# Sequential Substitutions in a Nanobody Against a YuzF Family Protein

The target was a YuzF family protein from Bacillales, and the binder was a nanobody; residues are numbered sequentially along each chain.

Target sequence: MYSQAPDSPMQVMLVEPYVYATLRSIIGKRVVIDTSRGPVNGMIRDVKPDHVVIQEYDSTFFVRISEIIWVMPES

Starting nanobody sequence: QVQLVESGGGLVQAGGSLRLSCAASGSTSSINVMGWYRQAPGKQRDFLAVISSNGDTVYADSVKGRFTISRDNAKNTAYLQMNSLKVEDTAVYYCAAYDRDNLRATYWGQGTQVTVSS

In silico complex, binder last:
């Protein structure tokens, strides 16, 4: 349970640690990711707290974790 | 290319159930994910559920426990079982398919109307 100081408004940034940890656990795997701007297919090269680096053939994409709708690793 | 044909939409009373089907045809060997979205008038298209070829699923929180996605790989068909329907579920329901060989595009069906009456 979180408790915040009431003296003034604060900006609270909610981090989804399970999403971040899950994405890191599949670095090197191919995935399909749907985002608000369409799908990205490719291999996860790196995961930072706010974005995922995806290699798609001849391109590299930086996908903000906040824009991800779902992630599906390929088997 | 892939063609998606939805069926099973219609009018249903609140609390009722419907089962939607989406048959994929054409060059289907590279389809790795199939799923369902919906869109009510004037609203964004909402994610509902996806299923991989090995049966792994992801659901939107708003439909967990009420909707179930399944897939028959031999028929290249995905299903959406919708139970405990609410008036808020009224929308056009779209089938989606994701092709690992077409990395930038989603295939969409034309949609099937689901109307839930009180």
């Amino acid at each position: 349970m979180y408790s915040q100081a009431p003296d003034s408004p604060m900006q609270v940034m909610l981090v989804e640690p399970y999403v971040y940890a899950t994405l890191r656990s599949i670095i090197g795997k191919r995935v399909v990711i749907d985002t608000s701007r369409g799908p990205v297919n490719g291999m996860i090269r790196d995961v930072k707290p706010d974005h995922v680096v995806i290699q798609e053939y001849d391109s590299t994409f930086f996908v903000r974790i906040s824009e991800i709708i779902w992630v599906m690793p390929e088997s | 290319q892939v063609q998606l044909v939805e069926s099973g939409g219609g009018l249903v009373q609140a609390g009722g159930s419907l089962r939607l089907s989406c048959a994929a045809s054409g060059s289907t060997s590279s389809i790795n994910v199939m799923g369902w979205y919906r869109q009510a008038p004037g609203k964004q298209r909402d994610f509902l559920a996806v299923i991989s070829s090995n049966g792994d699923t992801v659901y939107a929180d708003s439909v967990k426990g009420r909707f179930t996605i399944s897939r028959d790989n031999a028929k290249n068909t995905a299903y959406l079982q919708m139970n405990s329907l609410k008036v808020e579920d009224t929308a056009v329901y779209y089938c989606a398919a994701y092709d690992r060989d077409n990395l930038r595009a989603t295939y969409w069906g034309q949609g099937t109307q689901v109307t839930v009456s009180s």

Every structure here is a computed model, and every effect on binding is a computational verdict drawn from how a structure prediction model rated the interface, not a laboratory measurement.

## 1. S52Y and Y98W

The first mutant combined S52Y in CDR2 with Y98W in CDR3. For this pair, binding was expected to be far weaker than the current lead's, which at this point was the starting nanobody. In that lead, S52 packed against the target's M72, while Y98 lay against V32, P39 and W70 of the target. The model could not place the mutant reliably, so the contacts of Y52 and W98 are unknown. Both substitutions added bulk, and one or both may have been too large for the space available. The pair was not separated, and the starting nanobody remained the lead.

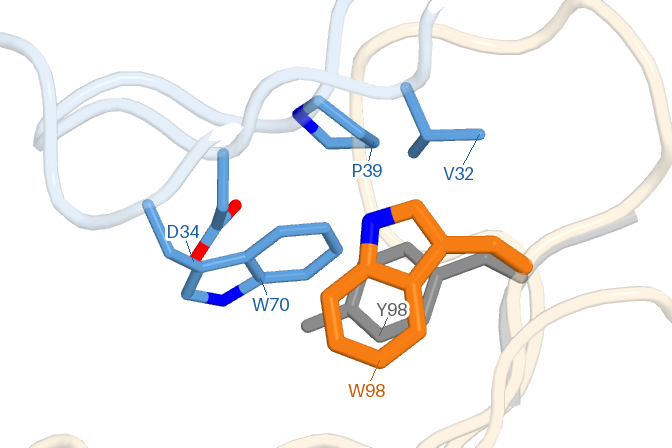
Close-up of Y98W, with the variant laid onto the earlier design's pose; the old side chain is gray, the new one orange, and target residues V32, D34, P39 and W70 blue. Here and below, any dashes link polar atoms that lie close in one sampled model; the discussion ignores those that don't recur across predictions.

## 2. V50W and V58Y

This mutant carried two CDR2 substitutions, V50W and V58Y. With both in place, binding to the target was predicted to be far weaker than for the current lead. V50 had packed on the target's W70, and V58 had made light contact with W70, V71 and M72. No dependable placement was obtained for the mutant, leaving the new contacts undefined. Two compact aliphatic side chains had become large aromatic ones beside the same stretch of target, and crowding is a plausible reason. The lead stayed as it was.

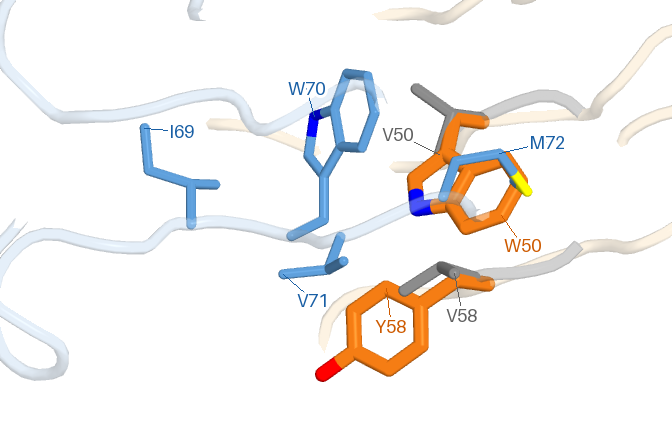
Close-up of V58Y and V50W, with the variant laid onto the earlier design's pose, beside target residues I69, W70, V71 and M72.

## 3. V58Y and T106S

V58Y was tried again, now with T106S in CDR3. For this binder, the combination was predicted to hinder binding, by a plain margin rather than a large one. In the current lead, V58 lightly touched the target's W70, V71 and M72, and T106 had only marginal contact with P39. The mutant's modelled pose was again uncertain. T106S is a small change that keeps the hydroxyl, so the bulk of Y58 may have mattered more, although the two effects were not isolated. Neither substitution was carried forward.

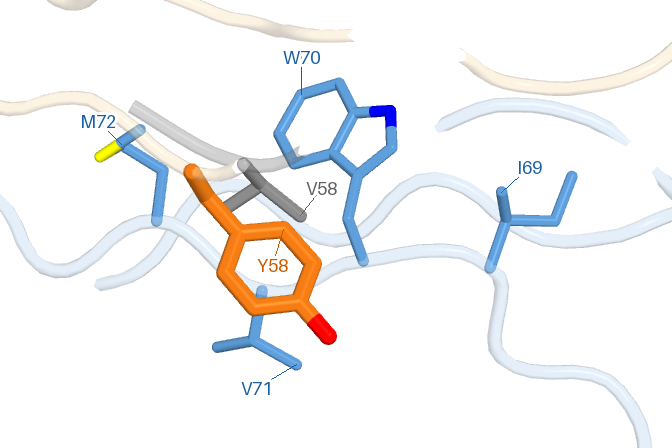
Close-up of V58Y, with target residues I69, W70, V71 and M72.

## 4. V33A and N102S

The next mutant paired V33A in CDR1 with N102S in CDR3. Its interface with the target was predicted to bind far worse than the current lead's. V33 had packed against the target's V32, W70 and M72, whereas N102 had no steady contact with the target. The mutant could not be positioned with confidence. Alanine is smaller than valine and offers less nonpolar surface, so a weakened hydrophobic contact at position 33 is a reasonable inference. N102S was not tested alone, and the lead was retained.

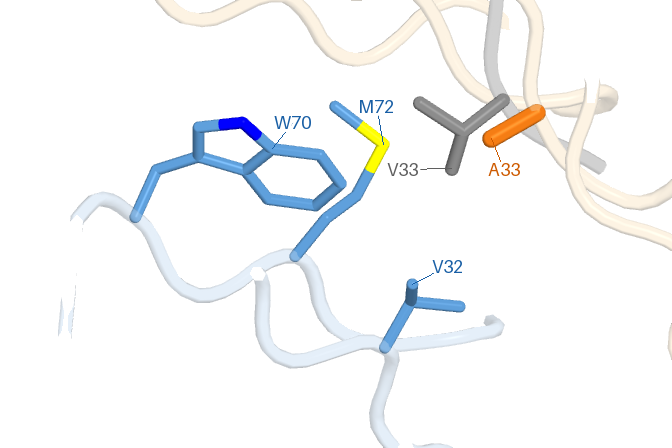
Close-up of V33A, with target residues V32, W70 and M72.

## 5. Y98Q, R100P and A105P

Three CDR3 substitutions were made together: Y98Q, R100P and A105P. For this mutant, binding was expected to be far weaker than the current lead's. Y98 had packed on the target's V32, P39 and W70; R100 had lightly touched N41 and E74, and A105 had brushed P39. The model gave no trustworthy position for the altered loop. Glutamine lacks tyrosine's aromatic ring, and two added prolines would restrict the backbone, so either kind of change could have contributed. The result does not apportion the loss, and the lead was kept.

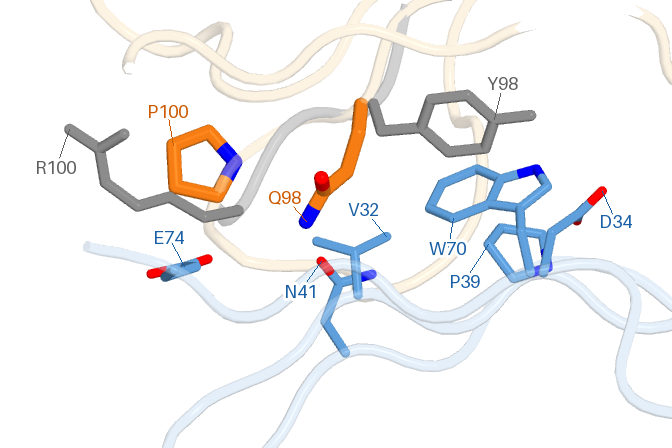
Close-up of Y98Q and R100P, with the variant laid onto the earlier design's pose, near target residues V32, D34, P39, N41, W70 and E74.

## 6. N32K and V58L

This mutant joined N32K in CDR1 to V58L in CDR2. With the two in place, binding to the target was predicted to be far weaker than for the current lead. N32 had hydrogen-bonded to the target's E74, and V58 had touched W70, V71 and M72 lightly. The new arrangement was not modelled confidently. Lysine's positive charge might have been expected to suit the acidic E74, and leucine is still aliphatic, so the earlier contacts do not explain the size of the loss. Both substitutions were dropped.

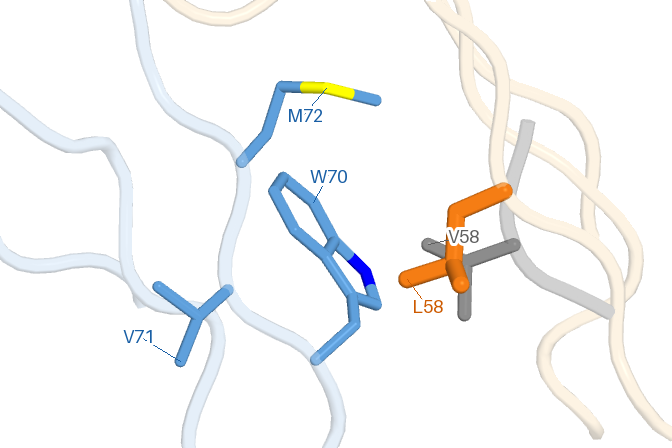
Close-up of V58L, with target residues W70, V71 and M72.

## 7. V50W and Y98V

V50W returned, this time with Y98V in CDR3. For this binder, the pair was predicted to hinder binding severely. In the current lead, both original residues met the target's W70: V50 packed on it, and Y98 packed on it as well as on V32 and P39. The mutant had no reliably predicted pose. One substitution added bulk while the other removed an aromatic ring, so the hydrophobic contacts around W70 may have been disturbed from two sides. Their separate contributions remain unknown, and the lead did not change.

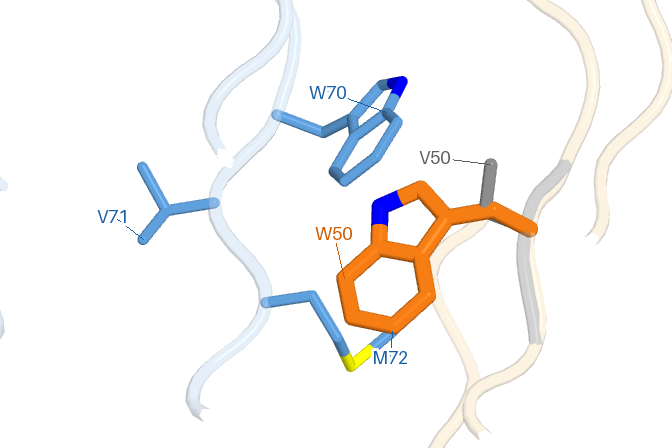
Close-up of V50W, with the variant laid onto the earlier design's pose, beside target residues W70, V71 and M72.

## 8. N32D and S52L

Here N32D in CDR1 was combined with S52L in CDR2. The mutant's interface with the target was predicted to bind far worse than that of the current lead. N32 had hydrogen-bonded to the target's E74, while S52 had packed on M72. The placement of the mutant was too uncertain to define replacement contacts. Aspartate would put a negative charge near the acidic E74, so repulsion is a likely contributor. The larger leucine at position 52 may also have mattered, and the lead kept its original residues.

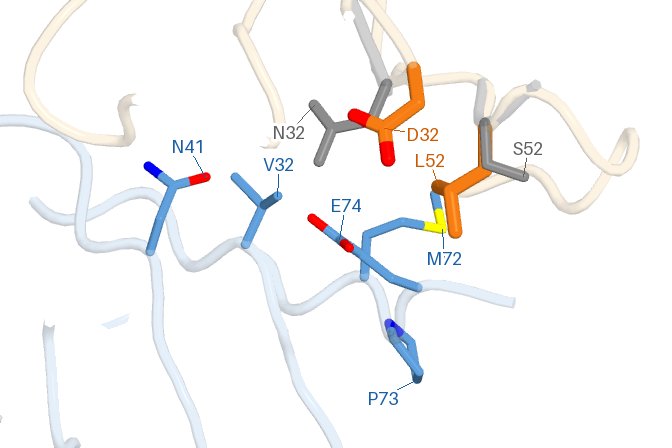
Close-up of S52L and N32D, with the variant laid onto the earlier design's pose, near target residues V32, N41, M72, P73 and E74.

## 9. V33I, Y98K and R104Y

This triple mutant contained V33I in CDR1, with Y98K and R104Y in CDR3. Binding was expected to be far weaker than the current lead's. V33 had packed on the target's V32, W70 and M72; Y98 had packed on V32, P39 and W70; and R104 had only grazed P39. The model did not settle on a credible pose. Y98K replaced an aromatic side chain with a charged one in largely nonpolar surroundings, which may have been costly. The result could not be assigned to one substitution, and none was retained.

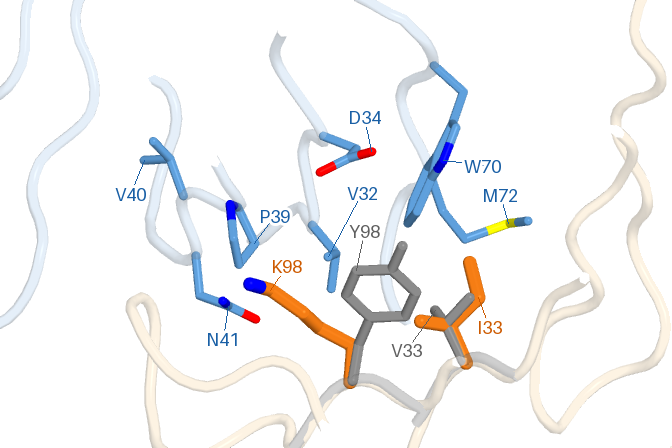
Close-up of Y98K and V33I, with the variant laid onto the earlier design's pose, near target residues V32, D34, P39, V40, N41, W70 and M72.

## 10. V33A, D56M and Y98Q

V33A and Y98Q were combined with D56M in CDR2. With all three in place, binding to the target was predicted to be far weaker than for the current lead. V33 had packed on the target's V32, W70 and M72, Y98 had packed on V32, P39 and W70, and D56 had touched M72 only lightly. The mutant's position was unresolved. Both V33A and Y98Q reduced the nonpolar surface facing this patch, a plausible reason for the loss. The effect of D56M cannot be distinguished, and the lead was unchanged.

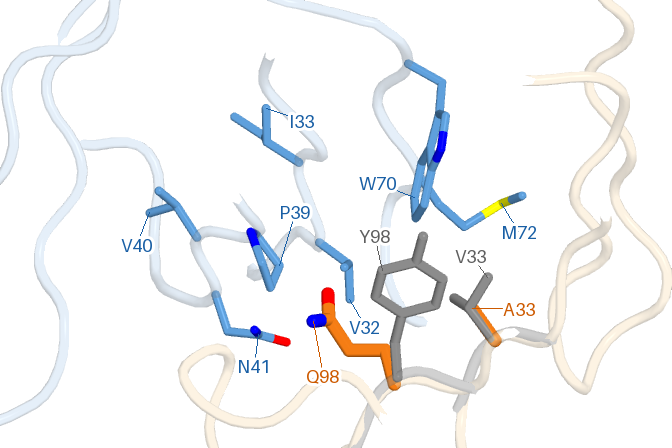
Close-up of Y98Q and V33A, with the variant laid onto the earlier design's pose, near target residues V32, I33, P39, V40, N41, W70 and M72.

## 11. V33I, T57Y and A105Y

V33I was next joined by T57Y in CDR2 and A105Y in CDR3. For this binder, the set was predicted to help binding by a plain margin. I33 kept the packing on the target's V32, W70 and M72. Y57 gained light contact with M72, where T57 had no steady contact, and Y105 still only brushed P39. The pose shifted: V50 now packed on M72, while N32 lost its hydrogen bond to E74. Added nonpolar surface may have outweighed that loss. All three substitutions entered the new lead, without separate credit.

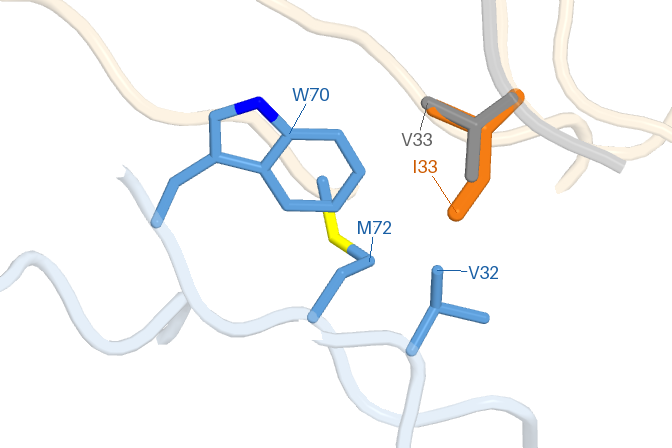
Close-up of V33I, with the old binder laid onto the new pose, beside target residues V32, W70 and M72.

## 12. I51R and N54T

This mutant added two CDR2 substitutions, I51R and N54T. Its interface with the target was predicted to bind better than the current lead's. The direct contacts hardly changed: position 51 still lightly touched the target's M72, and position 54 still lightly touched S75. The gains were elsewhere in the binder, with D56 packing on P73, V58 on W70 and L103 on V32. This broader packing may account for the improvement, but the contacts do not show which substitution prompted it. Both were carried forward.

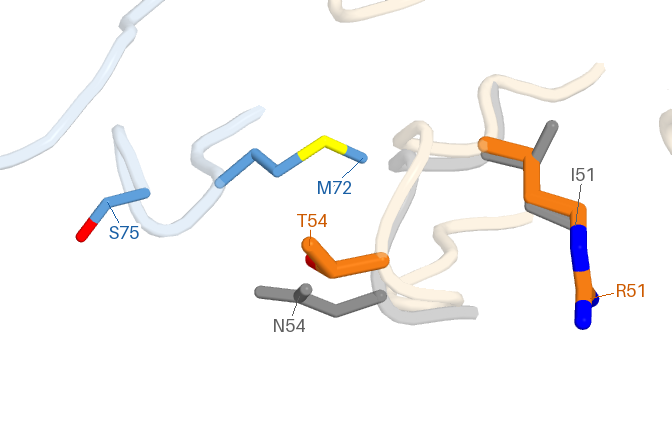
Close-up of N54T and I51R, with target residues M72 and S75.

## 13. Y57F and Y98G

The next pair was Y57F in CDR2 and Y98G in CDR3. For this mutant, binding was expected to be far weaker than the current lead's. Y57 had touched the target's M72 lightly, whereas Y98 had packed on P39 and W70. The mutant lacked a confidently modelled pose. Y57F preserves the aromatic ring, but glycine removes the entire side chain at position 98, making lost packing there the more plausible cause. The substitutions were not separated, and the lead kept both tyrosines.

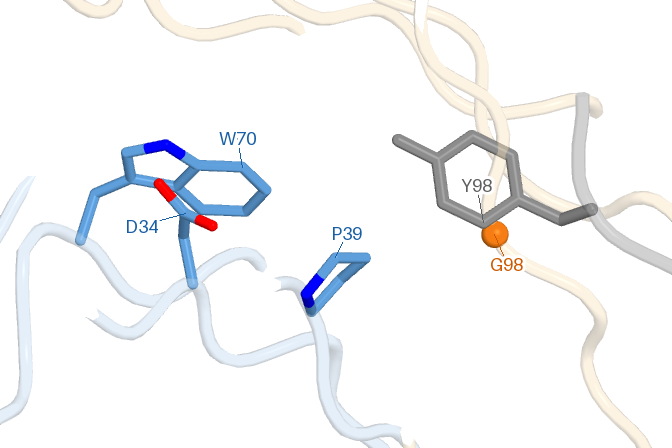
Close-up of Y98G, with target residues D34, P39 and W70.

## 14. R51G and Y57N

Two CDR2 positions were changed again, through R51G and Y57N. With these in place, binding to the target was predicted to be far weaker than for the current lead. G51 retained a light contact with the target's M72, but N57 lost the one Y57 had made. Packing by D56 on P73, V58 on W70 and L103 on V32 also disappeared. The loss of two large side chains may have loosened the support for these neighbors, although the pair leaves their roles unresolved. R51 and Y57 were retained.

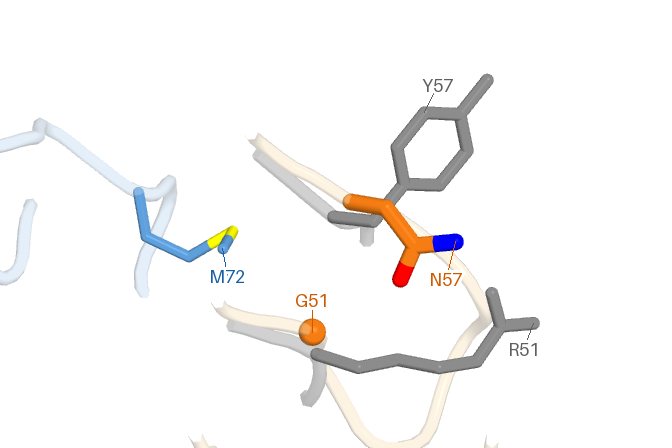
Close-up of R51G and Y57N, with target residue M72.

## 15. N32Y and S53R

This mutant combined N32Y in CDR1 with S53R in CDR2. For this binder, the pair was predicted to help binding by a plain margin. N32 had only touched the target's E74 in the current lead. Y32 packed on E74, and its side chain hydrogen-bonded to the backbone of P73 and S75. Position 53 had no steady target contact before or after. Tyrosine's size and polar hydroxyl offer a likely reason for the gain, though S53R was not tested separately. Both substitutions joined the lead.

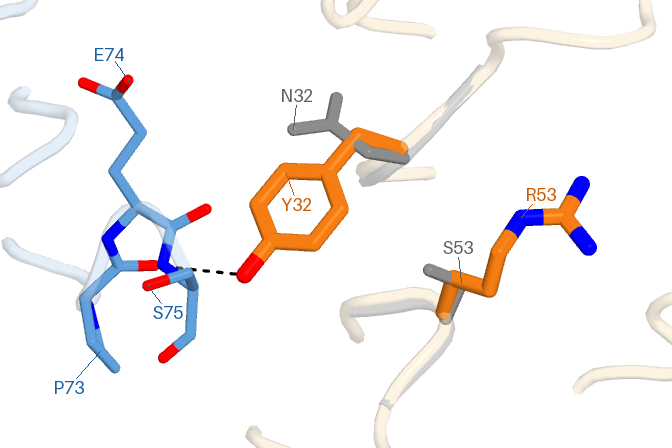
Close-up of N32Y and S53R, with target residues P73, E74 and S75.

## 16. R51W, D56Y and R104L

The last mutant carried R51W and D56Y in CDR2, with R104L in CDR3. Its interface with the target was predicted to bind far worse than the current lead's. R51 had lightly touched the target's M72, D56 had packed on M72 and P73, and R104 had packed on V40 and F61. No secure placement emerged for the mutant. All three substitutions replaced charged residues with less polar ones, and two added aromatic bulk; either change may have disrupted the fit. None was accepted.

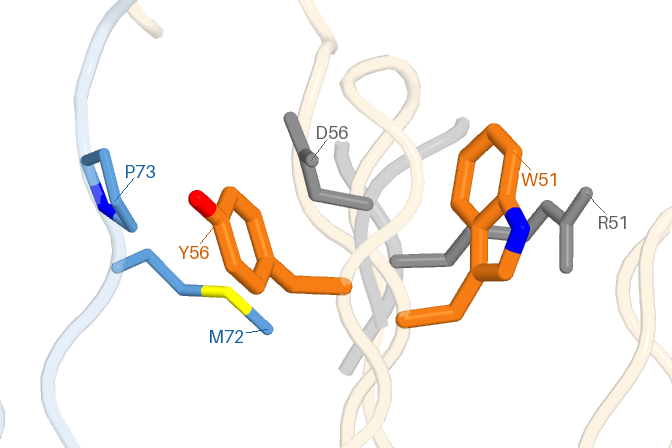
Close-up of D56Y and R51W, with target residues M72 and P73.

## Final design

The best design was the lead from mutant 15, carrying N32Y, V33I, I51R, S53R, N54T, T57Y and A105Y. It was predicted to bind far better than the starting nanobody, with a confidently modelled interface.

Final nanobody sequence: QVQLVESGGGLVQAGGSLRLSCAASGSTSSIYIMGWYRQAPGKQRDFLAVRSRTGDYVYADSVKGRFTISRDNAKNTAYLQMNSLKVEDTAVYYCAAYDRDNLRYTYWGQGTQVTVSS

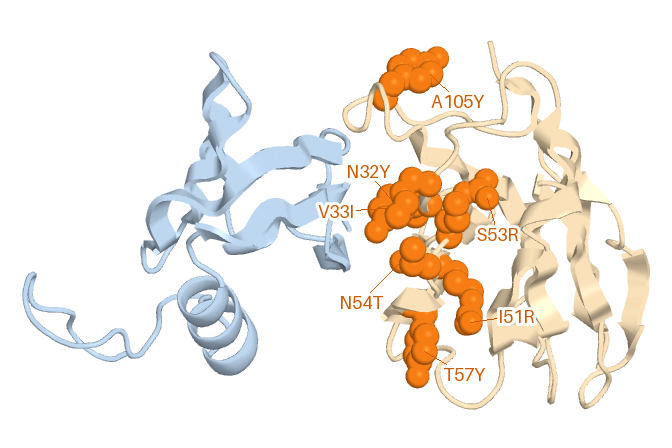
The whole final complex, with the target pale blue, the binder pale orange, and side chains that differ from the start shown as orange spheres.

## What this target wants from a binder

The predictions favor a binder that covers the target's nonpolar surface around V32, P39, W70 and M72 while meeting the more polar edge at E74 and S75. At binder position 33, they favor a branched aliphatic side chain: isoleucine appeared in an improved combination, although it also appeared in a failed one, and both alanine combinations lost. Valine is the safer choice at positions 50 and 58, since every larger replacement tried there belonged to a losing mutant.

Y98 deserves protection. Tryptophan, glutamine, valine, lysine and glycine all accompanied large predicted losses, though never as single substitutions. S52 also appears best left small. At position 32, tyrosine suits the P73–S75 edge in the model, whereas the aspartate and lysine combinations failed; only aspartate has a simple charge-based explanation.

R51, D56 and Y57 are best kept together in this background, because changes among them accompanied large losses, but their individual value remains uncertain. The framework residues Y37 and F47 and the CDR3 residue L103 also contact the target in the final model; they were never varied, so their tolerance is unknown. Overall, the predictions advise against crowding the CDR2 valines, stripping the aromatic ring from position 98, or placing negative charge beside the target's E74.